# Reshaping a minibinder for a DUF2188 domain-containing protein

A leucine on a loop of the target, a DUF2188 domain-containing protein, sits between a strand and the helix of a 67-residue minibinder.

Target sequence: MKIKTMGASLLSGRIFQGTLNTEKGMWVGKKEDVTEQAVKAVAEHMMIKDQKYAYETKDGKWLIISHQLVDKLPEEFIAD

Starting binder: MRRRRRRYEQIVVSARRPGDGGRPITLDSEIVPEITPEIRARVERNAELLARVFNLEITVVFKEVDQ

The two are predicted to dock like this:
């Protein structure tokens, strides 16, 4: 069976997209690293829809994905 | 000039929801020249992390392939 999929590599953490042959465990052709594209698309989506996400974890905690538009870059994002 | 035998190793990641009872669905496959202890540890740690965060049963298979 072949499926179109997008997900994060457990090895690199990069986001890949492609067609996966699930019976052989192999990509059909090359998978594409779409990390920057995917992050940008999510940002566009969340800004346009004002959409937030919550995922309940196995530990009973919650993963919240939200967005924030700020007037100036917070310190933790400033690289030296 | 002659073709050298090449060996690659493969990491296949599959998942299913707890209580589903069905077969795990393959989510990813990685081909590397060698699965070092560091690579194995990284993949297993990240599999455990994602299983916990997203409440999934994740199976990782390490195998050798030719080519």
């Amino acid at each position: 069976m072949k499926i179109k999929t997008m997900g994060a590599s457990l090895l690199s953490g990069r986001i890949f997209q492609g067609t996966l042959n699930t019976e052989k465990g192999m990509w059909v052709g090359k998978k594409e690293d779409v990390t920057e594209q995917a992050v940008k698309a999510v940002a566009e989506h969340m800004m346009i829809k004002d959409q937030k996400y919550a995922y309940e974890t196995k530990d009973g905690k919650w993963l919240i994905i939200s967005h924030q538009l700020v007037d100036k870059l917070p310190e933790e994002f400033i690289a030296d | 000039m002659r073709r050298r035998r090449r060996r690659y190793e493969q990491i296949v990641v599959s998942a299913r929801r707890p209580g589903d009872g069905g077969r795990p669905i393959t989510l990813d496959s990685e081909i590397v020249p060698e699965i070092t202890p560091e690579i194995r540890a990284r993949v297993e740690r990240n599999a455990e992390l994602l299983a916990r965060v997203f409440n999934l049963e994740i199976t990782v298979v390490f195998k050798e392939v030719d080519q």

That leucine, target L10, meets binder V13, V43, N46 and L50, while its neighbour L11 meets binder I39, R42 and V43. The binder's second strand hydrogen-bonds to target G25 and W27, and the end of its helix reaches target Y55 and T57 through D59.

All structures here are predicted, and every ranking is computed from their interfaces rather than measured. Each variant makes swaps in the current lead, initially the starting binder, and is compared with it.

## 1. S29V+I39L+R52D+F54M

This variant ranks worse. Binder V29 touches target L20 but cannot make serine's side-chain hydrogen bond to the G25 backbone. R52D replaces a salt bridge to target D59 with two neighbouring negative charges, a likely penalty. Binder L39 and M54 retain their predecessors' partners.

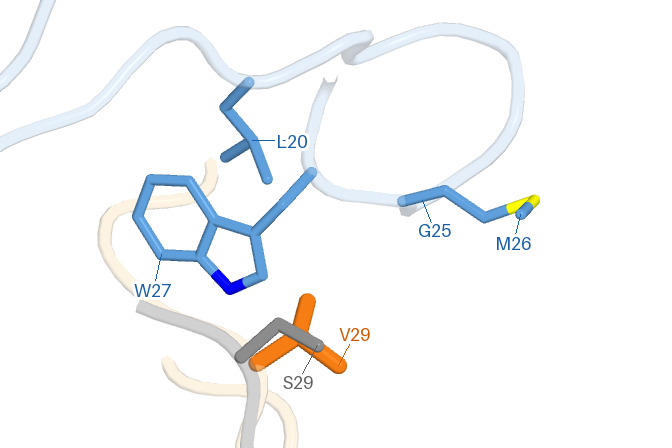
S29V beside target L20, G25, M26 and W27, with the old side chain gray, the new one orange and target residues blue. Here and below, any dashes link polar atoms that lie close in one sampled model; the text counts only contacts that most of the models share.

## 2. T26I+R52Y

The pair ranks better and becomes the current lead. Binder Y52 gives up the salt bridge but lies against target T57 and D59, hydrogen-bonding to both. Binder I26 loses a hydrogen bond to target T22 and rests against T22 and G25. Tyrosine's ring and hydroxyl may suit its site, though either swap could be responsible.

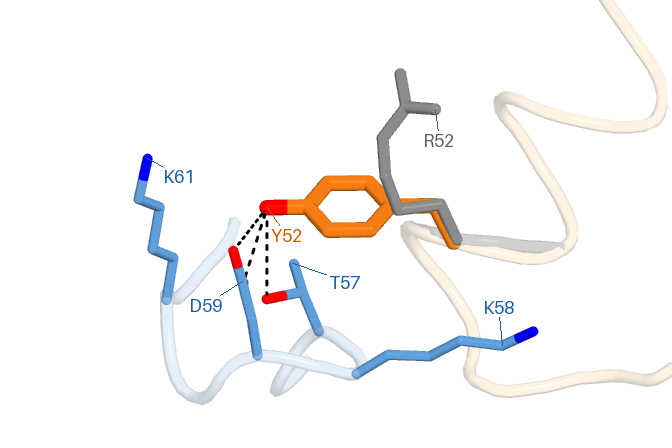
R52Y beside target T57, K58, D59 and K61.

## 3. L27F+V43E+Y52N

These swaps rank far worse. No reliable pose emerges, so the new contacts are unknown. V43E plausibly forces a charge against target L10 and L11, while Y52N removes the ring that lay along target T57 and D59.

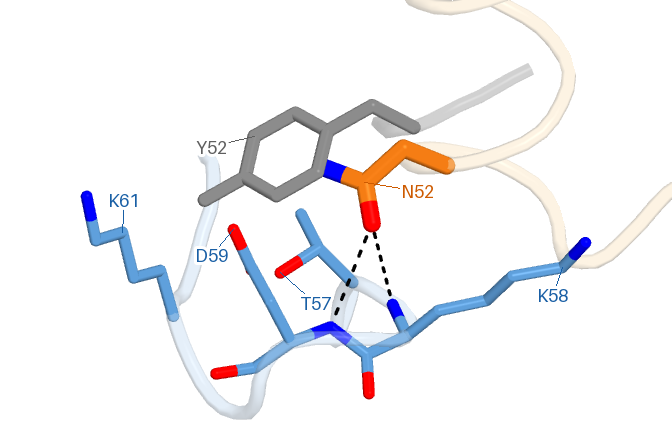
Y52N with target T57, K58, D59 and K61.

## 4. N46T+L50Y

The ranking is far worse, and the binder cannot be placed with confidence. Both original residues touch target L10, with N46 also hydrogen-bonding to its backbone. Threonine may be too short for that bond, or tyrosine too bulky for the space.

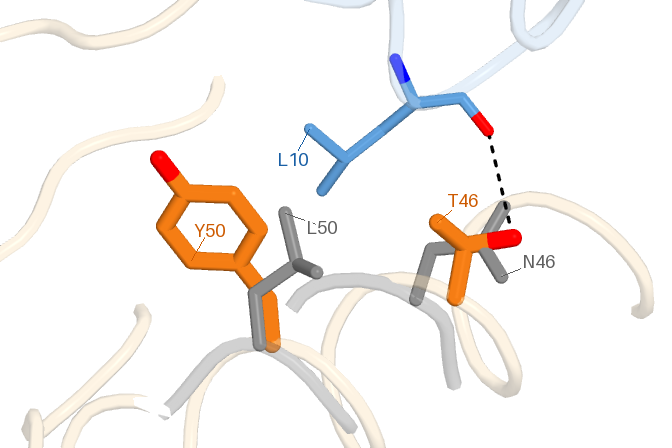
N46T+L50Y around target L10.

## 5. V13F+S29W+R42M+A47V

This combination also ranks far worse, with no trustworthy pose. Binder positions 13 and 47 grow near target L10, and tryptophan replaces a small serine beside target G25. Crowding is a reasonable guess.

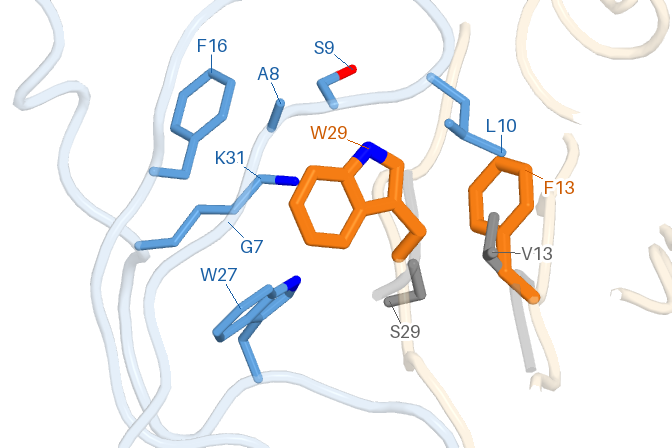
S29W+V13F, laid onto the earlier design's pose, near target L10, F16, W27 and K31.

## 6. S29V+V43L+Y52T+N55Q

The variant ranks about level, so the current lead stays. Binder V29 and T52 lose side-chain hydrogen bonds but keep their backbone ones, and L43 still touches both target leucines. Binder Q55 adds a bond to the target E56 backbone and contact with T57, perhaps offsetting the losses.

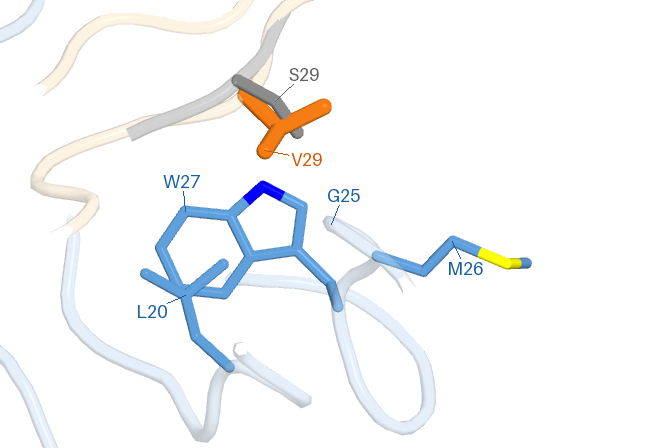
S29V with target L20, G25, M26 and W27.

## 7. I26R+D28M+R42L+A51Q

Together these rank worse. Binder R26 loses isoleucine's contacts with target T22 and G25. Binder M28 reaches target G7, F16 and W27 but forfeits the salt bridge to K31. The other swaps alter little, and the new nonpolar contact apparently fails to cover the losses.

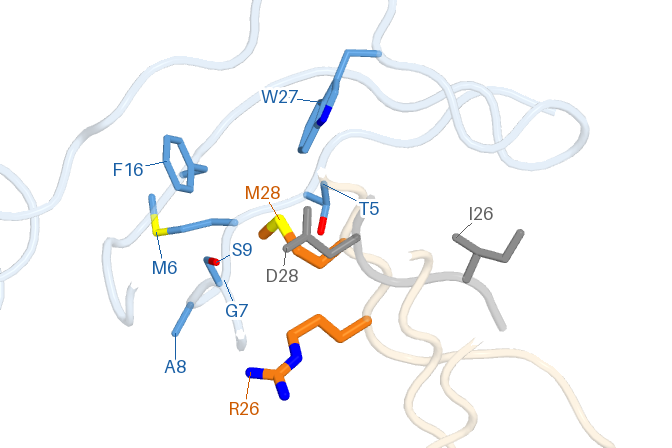
D28M+I26R near target M6, G7, F16 and W27.

## 8. R2S+D28S+Y52R+V61T

The result is a worse ranking. Binder S28 trades the salt bridge with target K31 for a hydrogen bond to the L10 backbone. Binder R52 regains its salt bridge to target D59 but loses tyrosine's hold on T57. Since binder positions 2 and 61 make no lasting contact, the cost probably lies in one or both trades.

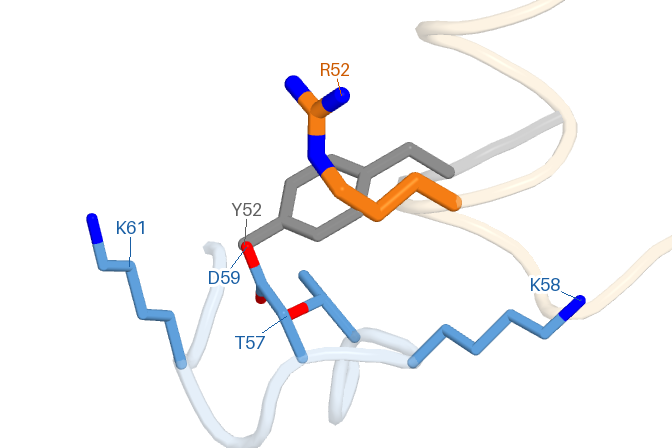
Y52R beside target T57, K58, D59 and K61.

## 9. L27F+Y52F

The two phenylalanines rank far worse. Binder F52 keeps ring contact but lacks the hydroxyl for bonding to target T57 and D59. Binder F27 now touches target L10, while adjacent binder D28 loses its salt bridge. Both the missing hydroxyl and a disturbed strand could contribute.

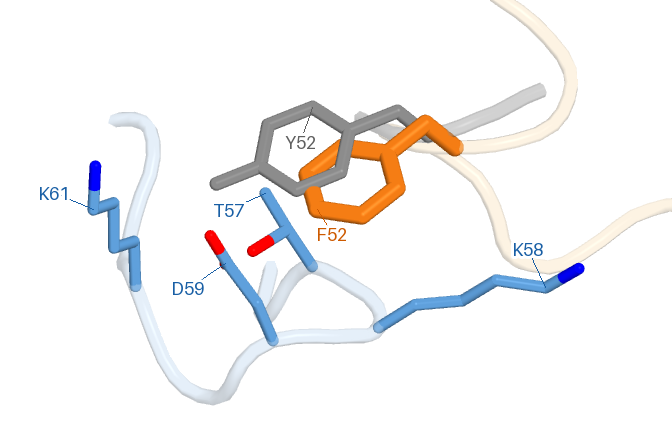
Y52F against target T57, K58, D59 and K61.

## 10. V13M+I26W+E30N+Y52R

This set ranks worse. Binder W26 leaves target T22 and G25 for T5, M6, G7 and W27, while binder M13 stays on target L10. E30N loses a hydrogen bond to target S9 and a salt bridge to K31, and binder R52 and Q10 lose hydrogen bonds too. The thinner polar network may explain the drop.

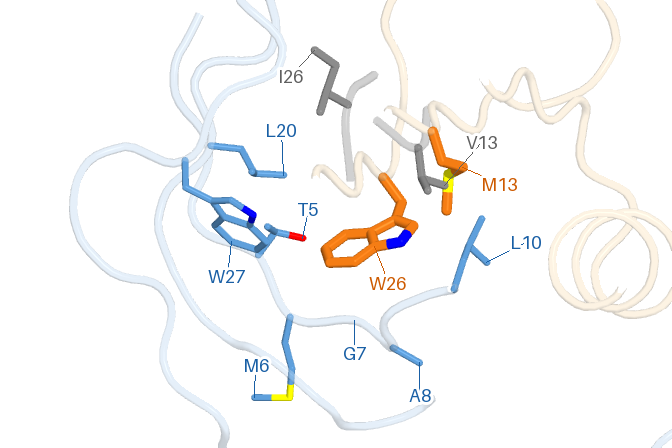
I26W+V13M near target T5, M6, L10 and W27, with the old binder laid onto the new pose.

## 11. L27F+N55D

A worse ranking follows. Binder F27 again reaches target L10, whereas D55 only grazes target K58, which asparagine rested against. No salt bridge appears: placing an acid near a lysine does not guarantee one.

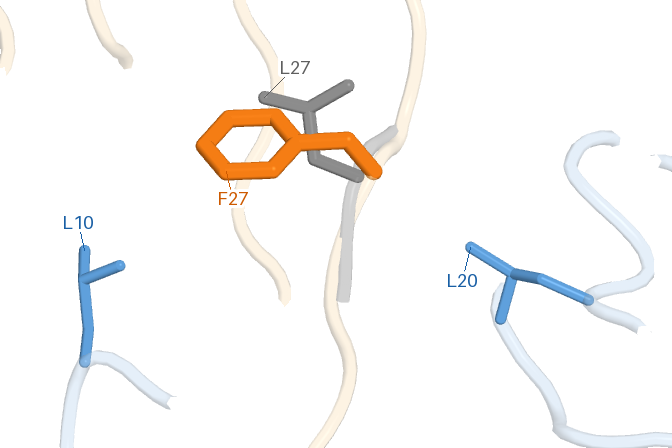
L27F with target L10 and L20.

## 12. D28S+S29T+E30D+R42I

This variant ranks better, and all its swaps enter the current lead. Binder S28 nestles against target S9 and L10, bonding to the L10 backbone. Binder T29 keeps the hydrogen bond to target G25 and, with its extra methyl, gains packing against G25 and W27. Binder D30 still bonds to target S9 and joins I42 in touching target L11. The salt bridges to target K31 disappear, suggesting that close fit matters more here than charge pairing.

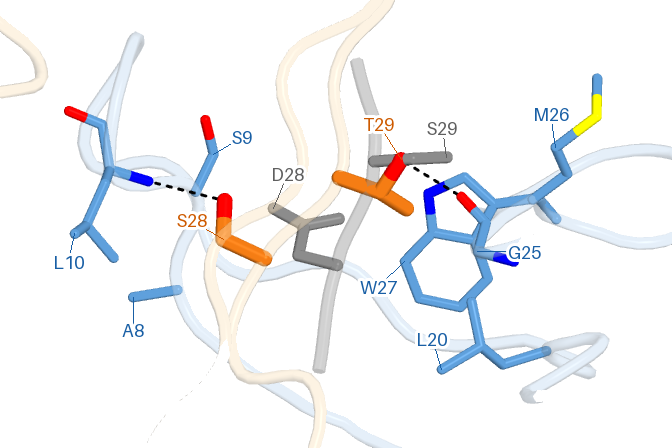
S29T+D28S among target S9, L10, G25 and W27.

## 13. Q10R+S28W+D30Q+Y52Q

Against the new lead, this ranks far worse. Binder W28 covers target S9 through L11 but loses the L10 backbone bond, and binder Q30 abandons target S9 for K31. Binder R10 shifts its bond from target G25 to K24, while Q52 loses target T57. Weaker anchoring around the leucine loop is one plausible cause.

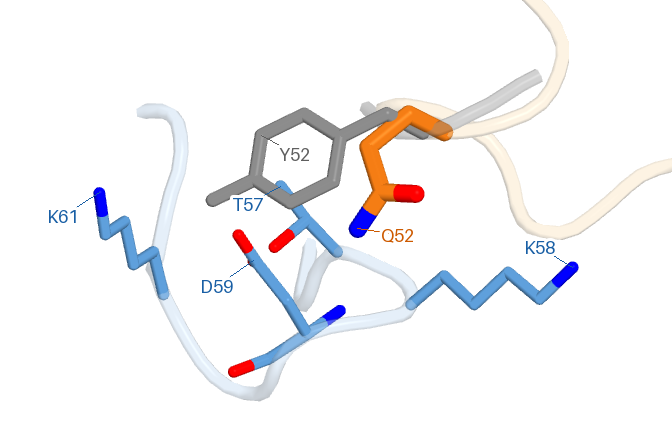
Y52Q beside target T57, K58, D59 and K61.

## 14. Y52L+V53S

These adjacent swaps rank far worse. Binder L52 retains the backbone bond to target K58 but loses the D59 hydrogen bond and T57 contact. Small, polar binder S53 gives up valine's contact with target L63. Either loss could loosen this end of the helix.

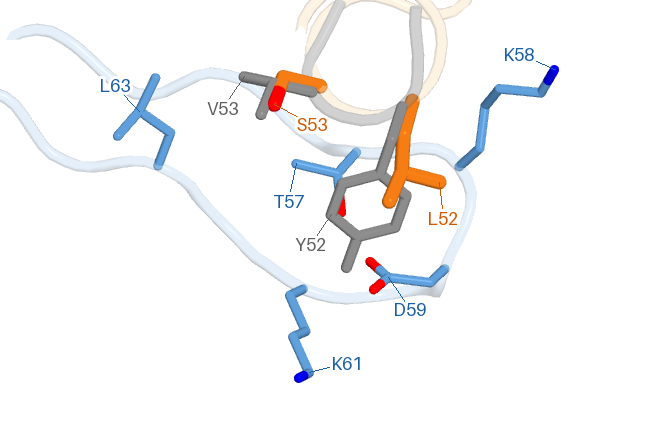
Y52L+V53S near target T57, K58, D59 and L63.

## 15. Q10V+L27F+D30E+I42R

The combination ranks far worse. Binder V10 cannot make glutamine's bond to target G25, and the longer binder E30 moves from target S9 and L11 to S12 and F16. Binder F27 meets target L10 while S28 loses its hold there, which may reflect competition between neighbours.

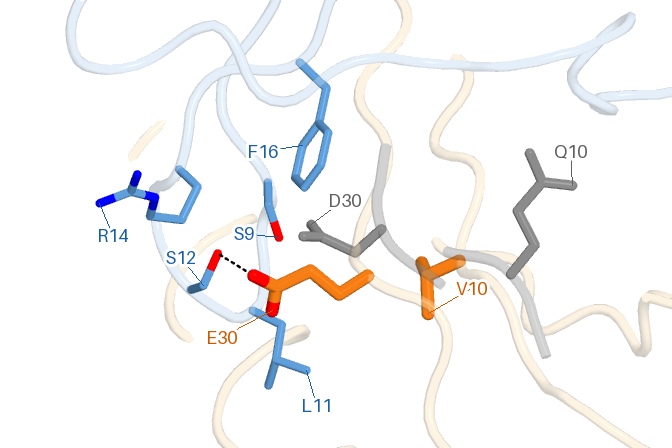
D30E+Q10V near target S9, L11, S12 and F16, with the old binder laid onto the new pose.

## 16. T29Y+I42M+L50M

Here too the ranking is far worse. Binder Y29 still touches target G25 and W27 but loses its hydrogen bonds to both, bonding to K31 instead. The methionines preserve contact with the target leucines, so the bulky tyrosine is the likeliest cause, though it is not tested alone.

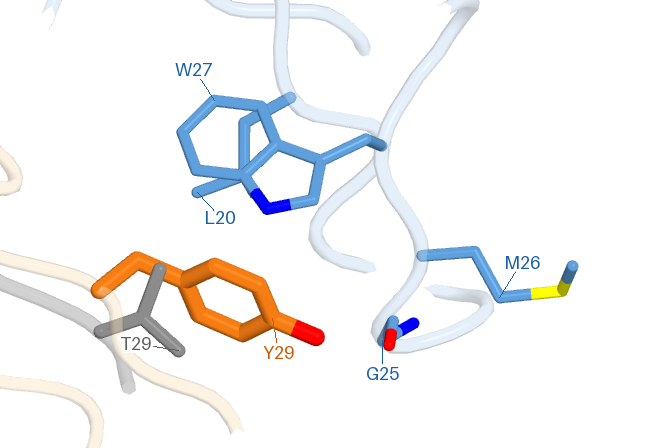
T29Y against target L20, G25, M26 and W27.

## 17. V12L+S14T+K63R

The trio ranks better and is carried forward as the current lead. Binder L12 settles against target G25, which valine only skimmed, and binder R63 hydrogen-bonds to the target K24 backbone. Binder T14 has no stable contact. The longer side chains seem to extend the interface without disrupting it.

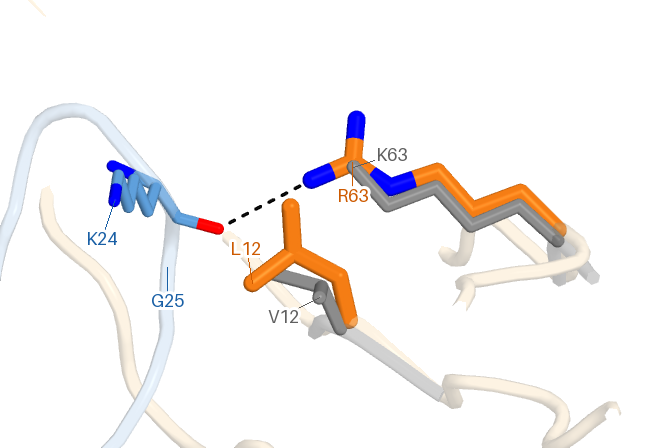
K63R+V12L beside target K24 and G25.

## 18. Q10W+T29L+D30H+N46I

This variant ranks far worse and yields no dependable pose. Every replaced side chain made a hydrogen bond: binder Q10 and T29 to target G25, D30 to target S9, and N46 to target L10. Replacing them together probably removes much of what positions the binder.

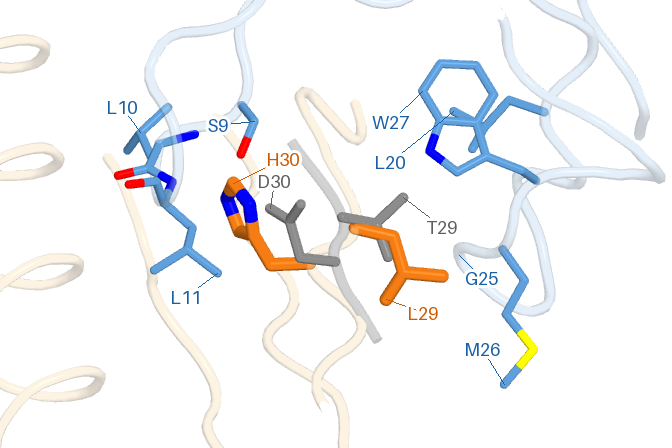
T29L+D30H, laid onto the earlier design's pose, near target S9, L11, G25 and W27.

## 19. S28V+L56W

The pair ranks far worse. Binder V28 touches target A8 and S9 but has no hydroxyl for the L10 backbone. Nearby, binder T29 loses target G25 and D30 loses target L11. Binder W56 makes no persistent contact, which points toward S28V, although tryptophan could affect the fold.

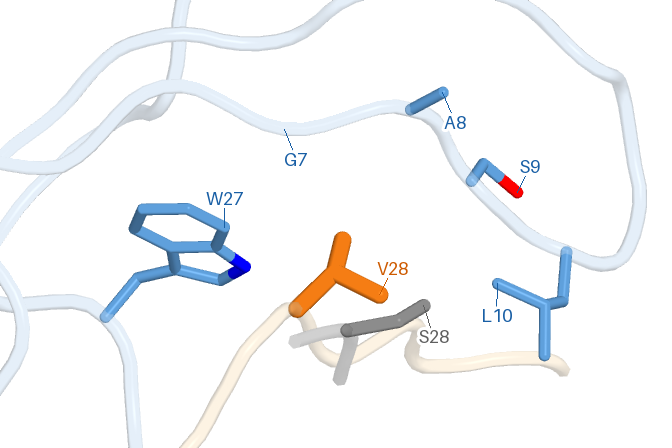
S28V among target G7, A8, S9, L10 and W27.

## What this target wants

Variant 17 is the best design overall and ranks far better than the start. It combines T26I+R52Y, D28S+S29T+E30D+R42I and V12L+S14T+K63R.

Final binder: MRRRRRRYEQILVTARRPGDGGRPIILSTDIVPEITPEIRAIVERNAELLAYVFNLEITVVFREVDQ

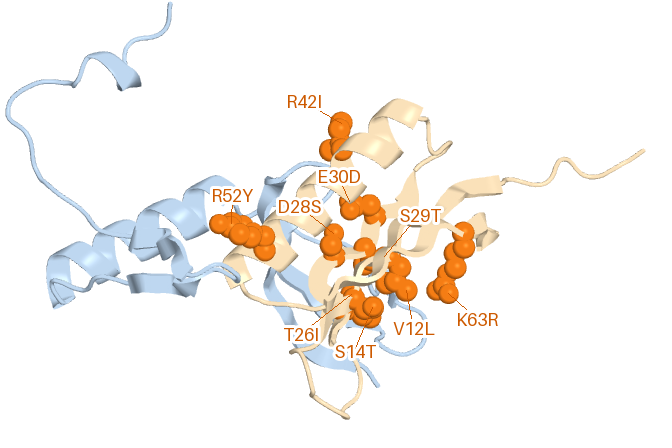
The final complex, with the target pale blue, the binder pale orange and side chains that differ from the start as orange spheres.

Because swaps come in groups, preferences at single positions are inferences. The predictions favor aliphatic side chains around target L10 and L11, supplied by binder V13, I39, I42, V43 and L50, with N46 bonding to the loop's backbone. On the binder's second strand they favor nonpolar I26 and short hydrogen-bonding residues: S28, T29 and D30.

Near target K24 and G25, they favor the reach of binder Q10, L12 and R63. At the helix end, the preferred arrangement is binder Y52 offering its ring and hydroxyl to target T57 and D59, with nonpolar V53 against target L63.

The predictions argue against bulky residues at binder positions 27 to 29, acids at 43 or 52, and giving up hydrogen bonds to the target backbone merely to add nonpolar surface.